# A nanobody against a HicB family antitoxin

A phenylalanine stood on a helix of the target, a HicB family antitoxin from a type II toxin-antitoxin system of Alphaproteobacteria. Its ring offered a greasy patch in a site that also held a β-strand and several acidic side chains. The binder was a nanobody, mutated step by step, and each mutant was compared with the best design so far, the current lead. Every structure and outcome here was a computed prediction, and none was measured in a laboratory.

Target sequence: MKIEYAAKFAADEDGRIVVTFRDFPEAVTDGADMDEARKEAVDLLDSTLMFRMRYREDIPAPSKSHKGEELVVPDASVAVKIALYIAMRRGNITAAELSRRLGVDNREIQRILNPHHATKTERMDKAIKATGSRAIIELQPA

Starting nanobody: EVQLVESGGGLVQAGGSLRLSCVASGIILEENEIAWYRQPPGNERDWVATIKGRVKLLADSVKGRFTVSRDNAKNTLYLQMNSLEPEDTATYYCWDADNDIWGQGTLVTVSS

Backbone model:
């Protein structure tokens, strides 16, 4: 599964570019032009994913992009937290079970599962592997 | 000290509109994650909307009827509520997620 989602860009009557995601009906932002709107799309996706993780909401599989939509990738720090969250939901792995697999206490597991806590990349990689999953890094041209 | 003060609540007929305000002091709302919550009588607080920068998140129950916005010059958060239903009756609170500060709330009553 790739953590990338199709964004819709549409001009409003004031000439601003409104950004929405079909996979996240709650989410909306805008920018003054396409360049700003693309930056805002990343912030919107980051915030939406972190919100869903915080409130234990489902993260849908990405829909196929439609004509005129652009694929948006969250910031890497968000993507790693969301990857762990998705892997735990798929495996029905609780915080307590992940804590046992990692050999960490309850405070540490809560930090790992907090999307707003800056957790070291090594720790996140170990946590994802403890779910039985592996993260793959793909480099694409900007 | 940080304070959030809601206003604009009142009695309105079903199908009507209200605009709630949340005026902040001691913080600058522009960069903070600020939310609207509501508490129906005898029930738990429910999330309504969140704004951070230009990012807006809206609960399914209010999408298409409510909008959230911010006036940076007035350091004020707004909740525009349209097509109100009796189920929207609640005390509405604003909440600063970064400082964990709640306002005192403003009561909205929607009569049928």
């Amino acid at each position: 599964m790739k953590i990338e989602y199709a964004a819709k860009f549409a001009a409003d009557e004031d000439g601003r570019i409104v950004v929405t995601f079909r996979d996240f009906p709650e989410a909306v932002t805008d920018g003054a032009d396409m360049d700003e709107a693309r930056k805002e799309a990343v912030d919107l996706l980051d915030s939406t994913l972190m919100f869903r993780m915080r409130y234990r909401e489902d993260i849908p599989a990405p829909s196929k992009s439609h004509k005129g939509e652009e694929l948006v990738v969250p910031d890497a720090s968000v993507a790693v937290k969301i990857a762990l969250y998705i892997a735990m939901r798929r495996g029905n792995i609780t915080a307590a079970e992940l804590s046992r697999r990692l050999g960490v206490d309850n405070r540490e597991i809560q930090r790992i599962l907090n999307p707003h806590h800056a957790t070291k990349t090594e720790r996140m990689d170990k946590a994802i592997k403890a779910t039985g999953s592996r993260a793959i890094i793909e480099l694409q041209p900007a | 000290e940080v304070q959030l003060v809601e206003s604009g609540g009142g009695l309105v007929q079903a199908g009507g509109s209200l605009r709630l305000s949340c005026v902040a002091s001691g913080i600058i709302l522009e960069e903070n994650e600020i939310a609207w919550y509501r508490q129906p009588p005898g029930n738990e607080r429910d999330w309504v909307a969140t704004i951070k920068g230009r990012v807006k998140l809206l609960a399914d129950s209010v999408k298409g009827r409510f909008t959230v916005s911010r006036d940076n010059a007035k350091n004020t958060l707004y909740l525009q509520m349209n097509s109100l239903e009796p189920e929207d009756t609640a005390t509405y609170y604003c909440w600063d997620a970064d400082n964990d500060i709640w306002g005192q709330g403003t009561l909205v009553t929607v009569s049928s």

Numbering is sequential along each chain and follows no antibody scheme. In the starting model, the binder's CDR2 ran alongside target residues E26 to D30, while framework W47 rested on that phenylalanine, F51. Binder E33, Y37 and K63 made polar contacts with target R54, Y55 and P25, respectively. Both chains had an arginine at position 54.

## R54A

The binder's R54A mutant was predicted to be a large regression from the starting design. In CDR2, R54 had formed a salt bridge with target D30, hydrogen-bonded to that residue's backbone and lain against D30 and E40, despite the like charge of target R16 nearby. Its own backbone had bonded to T29. Alanine offered neither charge nor reach, and no reliable pose emerged.

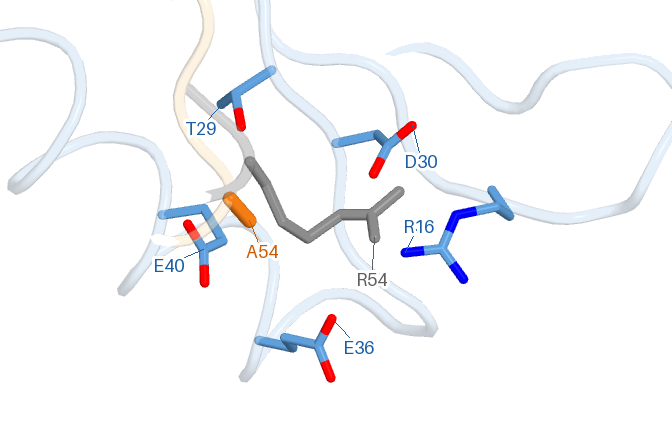
Binder R54A near target R16, T29, D30, E36 and E40, with the old side chain in gray, the new one in orange and target residues in blue. Here and below, any dashes link polar atoms that lie close in one sampled model; some don't hold up in repeat predictions, and the text doesn't count them.

## R54H

The expected effect of R54H on affinity was strongly detrimental. Histidine can donate hydrogen bonds, but it is shorter than arginine and mostly uncharged at neutral pH. It probably could not replace the salt bridge to target D30, and the binder's placement became uncertain.

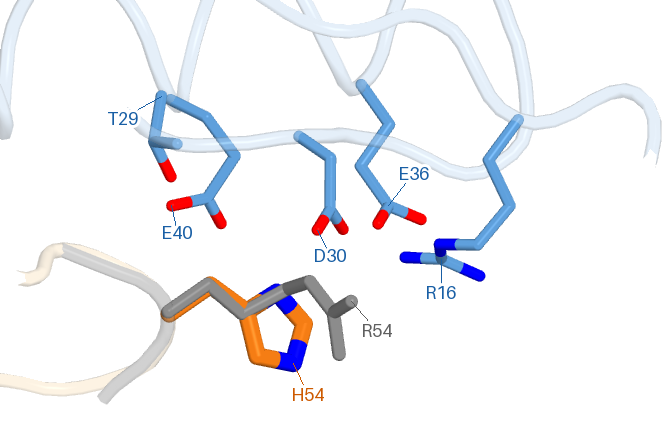
Binder R54H beside target R16, T29, D30, E36 and E40.

## R54N

With R54N, the modelled complex weakened sharply. Asparagine kept a polar group at this CDR2 position, on a short, neutral side chain. No dependable pose was found, suggesting that polarity alone was insufficient opposite target D30 and E40.

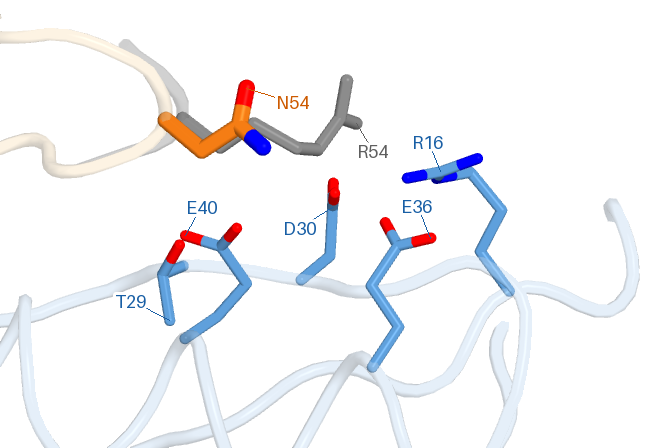
Binder R54N with target R16, T29, D30, E36 and E40.

## K56A and L57T

The K56A/L57T mutant lost much of its predicted affinity. Binder K56 had lain against target V28 and paired with it backbone to backbone, while L57 had nestled among A27, T48 and F51. Both replacements removed nonpolar surface, and the binding mode was left unresolved. The loss could not be assigned to either alone.

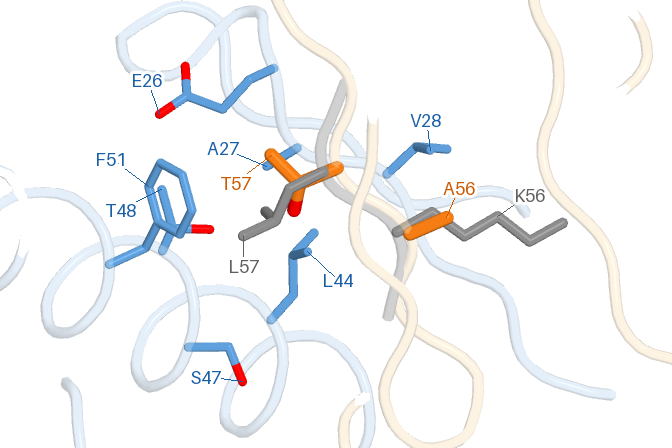
Binder K56A and L57T, laid onto the earlier pose, near target E26, A27, V28, L44, S47, T48 and F51.

## R54Y

R54Y ranked far below the current lead in the prediction. Tyrosine supplied length and a hydroxyl, but no positive charge to pair with target D30. The binder had no convincing placement, so bulk appeared to be no substitute for arginine's chemistry.

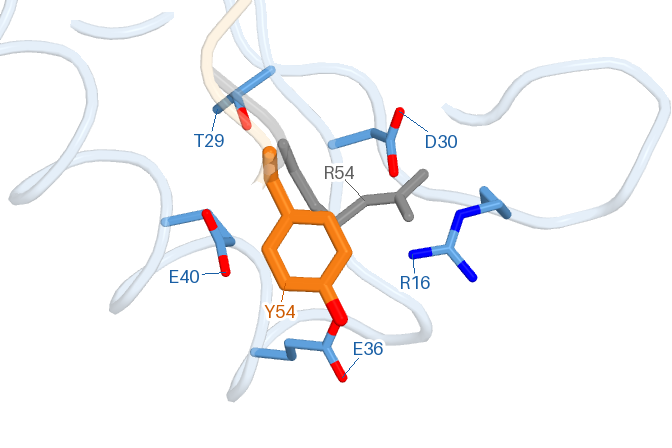
Binder R54Y, laid onto the earlier pose, with target R16, T29, D30, E36 and E40.

## R54D and K56R

Together, R54D and K56R were computed to be very damaging to affinity. Aspartate put a negative charge where the binder had faced target D30 and E40, while position 56, opposite V28, stayed positive. No trustworthy pose resulted. Charge repulsion was a plausible cause, though the pair did not reveal either mutation's separate effect.

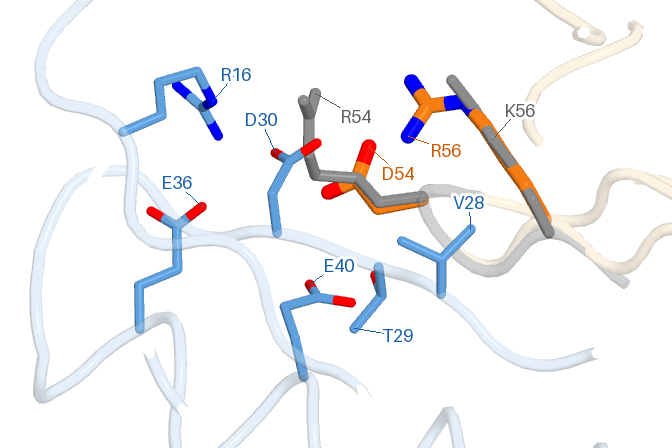
Binder R54D and K56R, laid onto the earlier pose, near target R16, V28, T29, D30, E36 and E40.

## V55Y

Owing to V55Y, the predicted complex weakened, though less drastically than in the preceding mutants. The binder's V55 in CDR2 had sat against D43 and L44 on a target helix. Tyrosine's ring may have been too large for that space, but the pose was too uncertain to establish a clash.

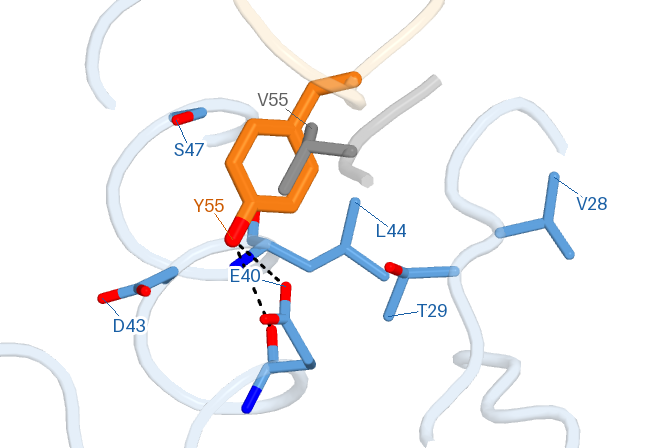
Binder V55Y among target V28, T29, E40, D43, L44 and S47.

## R54T and K56L

The R54T/K56L mutant was predicted to lose affinity heavily. Threonine could not form the salt bridge with target D30, and leucine removed the positive charge beside V28. The model settled on no clear pose. Since losing binder R54 had been so costly by itself, this said little about leucine at 56.

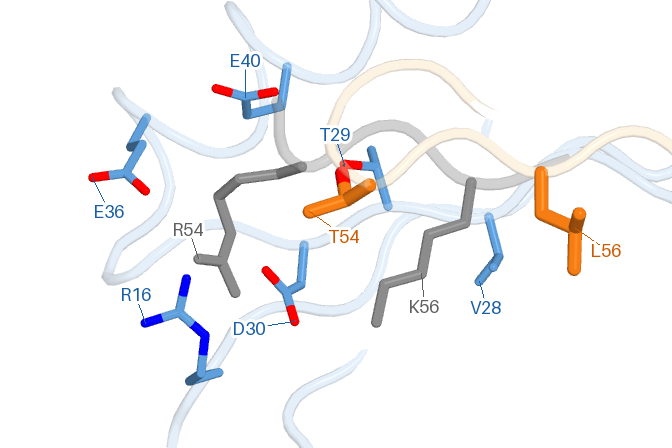
Binder R54T and K56L near target R16, V28, T29, D30, E36 and E40.

## K56R

K56R alone was a predicted improvement on the starting design and became the current lead. Arginine kept the backbone pairing with target V28 and traded lysine's packing on that residue for a salt bridge with D30. Binder R54 lost its close packing on D30 but retained its own salt bridge. The longer side chain and broad guanidinium group probably let position 56 reach a carboxylate that lysine had not engaged.

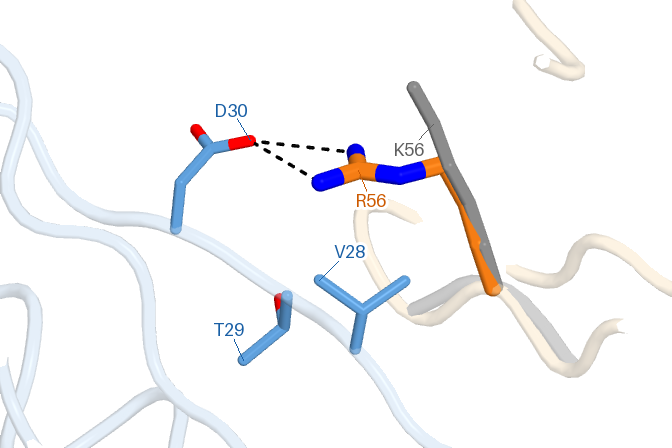
Binder K56R alongside target V28, T29 and D30.

## R56L and L57Y

The modelled effect of R56L with L57Y was severely detrimental. Leucine at 56 gave up the new salt bridge to target D30. Tyrosine at 57 brought a larger, more polar group to where leucine had fitted against E26, A27 and F51. Either could have contributed to the absence of a reliable pose.

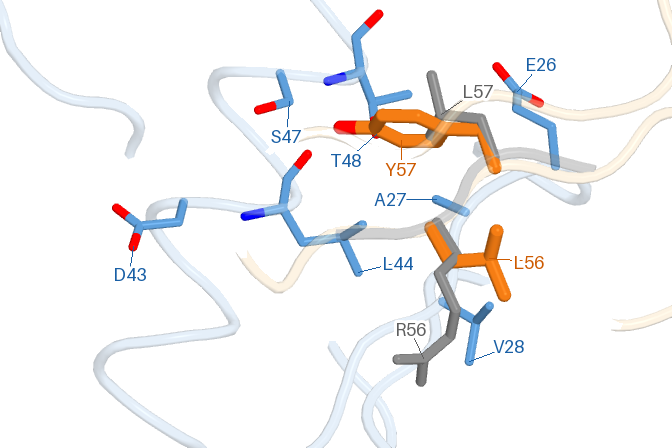
Binder R56L and L57Y, laid onto the earlier pose, near target E26, A27, V28, D43, L44, S47 and T48.

## R54A and V55Y

Under R54A and V55Y, the computed complex weakened greatly and had no well-defined arrangement. The mutant removed a salt bridge to target D30 and enlarged the side chain facing D43 and L44. Each mutation had been unfavorable alone, and the presence of binder R56 did not rescue the pair.

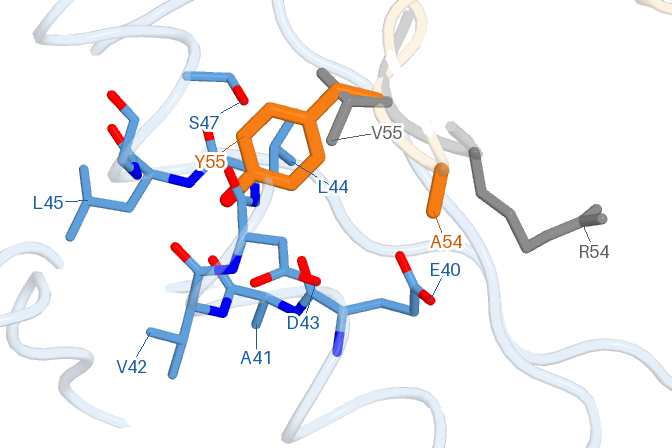
Binder R54A and V55Y, laid onto the earlier pose, beside the target stretch from E40 to S47.

## T50Y and L57Q

The T50Y/L57Q mutant suffered a large drop in predicted affinity. In CDR2, T50 had only grazed target F51, while L57 had pressed against it and against E26 and A27. Tyrosine might have crowded the ring, and glutamine placed a polar amide beside it. With no credible pose, these explanations could not be separated.

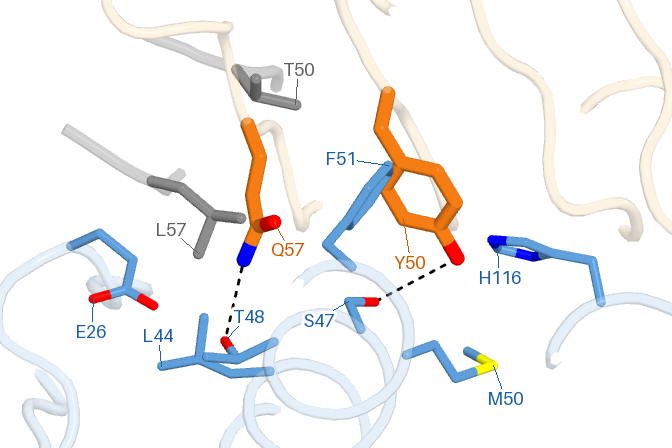
Binder T50Y and L57Q near target E26, L44, S47, T48, M50, F51 and H116.

## T50V and A97Y

T50V with A97Y was predicted to be a large advance on the current lead, and both mutations were carried forward. Valine, with a methyl in place of threonine's hydroxyl, turned a glancing contact with target F51 into real packing. In CDR3, A97 had scarcely reached the target's R54, whereas tyrosine hydrogen-bonded to it and lay against both it and H116. Better cover for the phenyl ring and a wider interface could each have helped, but neither mutation was tested alone.

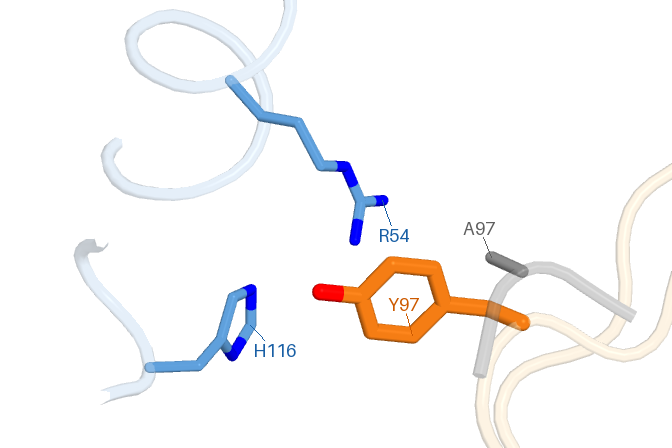
Binder A97Y against target R54 and H116.

## R54Y and Y97W

The expected effect of R54Y with Y97W on affinity was highly unfavorable. Binder Y54 kept the backbone bond to target T29 and rested on E40, but the salt bridge to D30 was gone. W97 still lay against target R54 and H116, without tyrosine's hydrogen bond.

Elsewhere, binder L57 gained contact with target T48 and binder W95 with target R54, while E33 lost its salt bridge to that arginine. The added packing did not compensate. R54Y had already been costly alone, so tryptophan's own effect remained unknown.

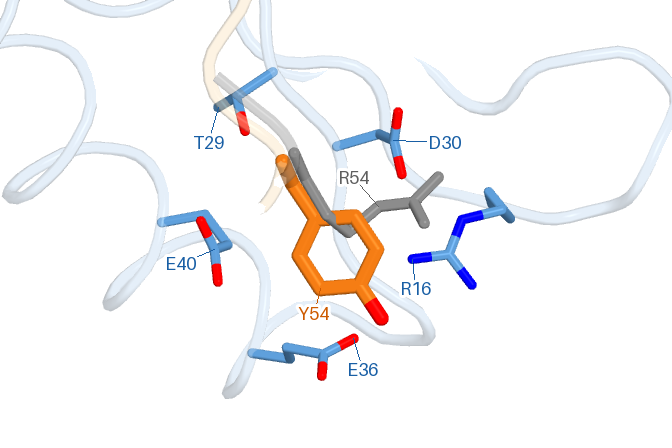
Binder R54Y near target R16, T29, D30, E36 and E40.

## L58Y

Owing to L58Y, the modelled complex strengthened, and this mutant became the current lead. The binder's L58 in CDR2 had held target E26 through a backbone-to-backbone hydrogen bond. Tyrosine preserved that bond and also lay against V28. Its broad ring probably covered nonpolar surface on the strand that leucine had left unused.

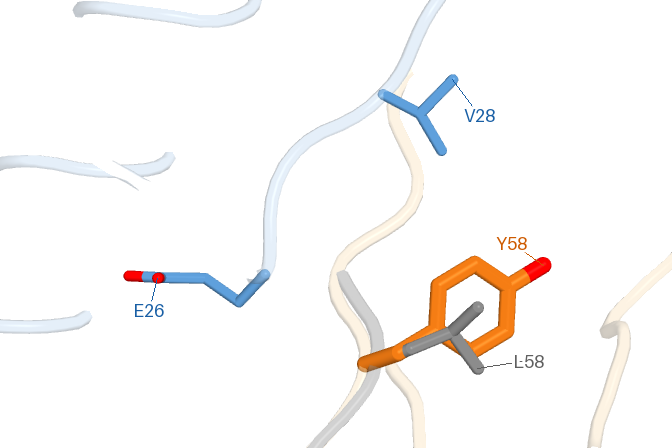
Binder L58Y with target E26 and V28.

## R54I and L57V

The R54I/L57V mutant was predicted to bind far more weakly, and in a different pose. Binder I54 made no lasting contact, abandoning arginine's hold on target T29, D30 and E40. V57 still met F51, but touched target E57 in place of E26, A27 and T48. Losing the charged anchor may have let the binder shift, although the shorter side chain at 57 could also have mattered.

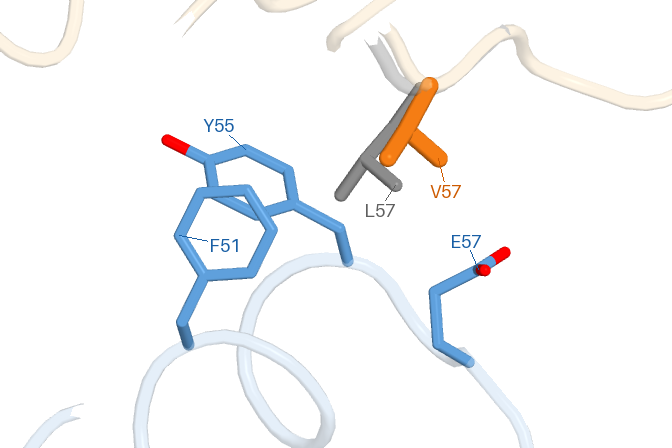
Binder L57V near target F51, Y55 and E57, with the old binder laid onto the new pose.

## R56P

In the prediction, R56P was a steep regression from the current lead. Binder R56 had paired with the backbone of target V28 and formed a salt bridge with D30. Proline has neither a charge nor a backbone NH, and it restricts the chain's shape. It probably disrupted both interactions, and no firm pose remained.

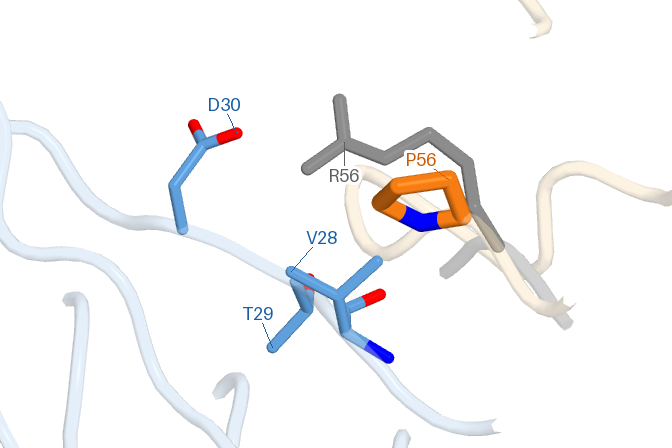
Binder R56P, laid onto the earlier pose, alongside target V28, T29 and D30.

## V55I

No appreciable effect on affinity was expected from V55I, and the current lead was retained. Isoleucine kept valine's contacts with target D43 and L44 and extended to S47, while binder R54 lost its hydrogen bond to the backbone of D30. Gain and loss may have cancelled. The position appeared to accept a slightly larger aliphatic group, though it had not accepted tyrosine.

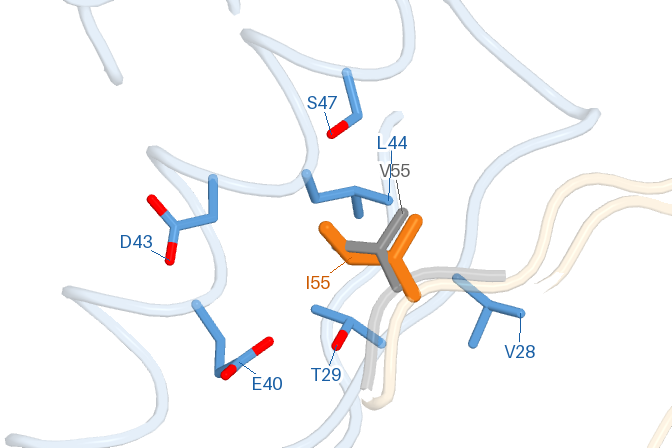
Binder V55I among target V28, T29, E40, D43, L44 and S47.

## What the target wanted from a binder

The best design carried T50V, K56R, L58Y and A97Y. It had a confidently modelled interface and was predicted to bind far better than the start.

Final nanobody: EVQLVESGGGLVQAGGSLRLSCVASGIILEENEIAWYRQPPGNERDWVAVIKGRVRLYADSVKGRFTVSRDNAKNTLYLQMNSLEPEDTATYYCWDYDNDIWGQGTLVTVSS

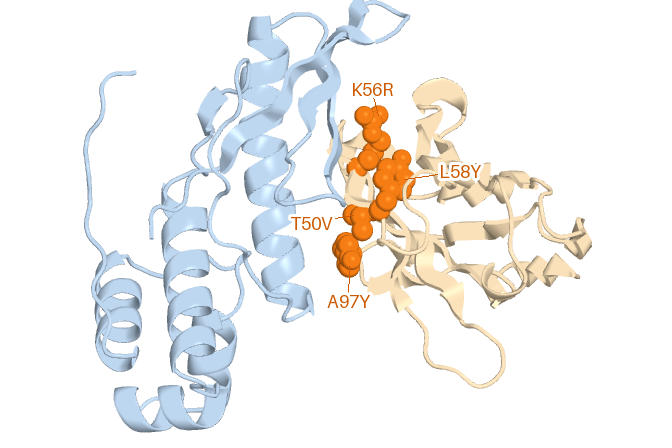
The whole final complex, with the target in pale blue, the binder in pale orange and the side chains that differ from the start as orange spheres.

The predictions favored a CDR2 that paired with the target's strand and presented arginines at 54 and 56 to D30. Binder R54 was the clearest requirement, since every mutant lacking it fared far worse, although lysine was never tried there. Backbone bonds from binder positions 56 and 58 held target V28 and E26, and tyrosine at 58 added cover for V28.

Around target F51, the favored design placed hydrophobic W47, V50 and L57. Valine or isoleucine suited binder position 55, against D43 and L44. Binder Y97 lay against the target's R54, though its hydrogen bond and H116 contact were not seen in the final model. Framework Y37 and K63 kept their bonds to target Y55 and P25.

The predictions argued against neutral or acidic residues at binder position 54, tyrosine at 55 and proline at 56. They also cautioned against replacing L57, on weaker evidence, because it was only ever changed alongside another residue.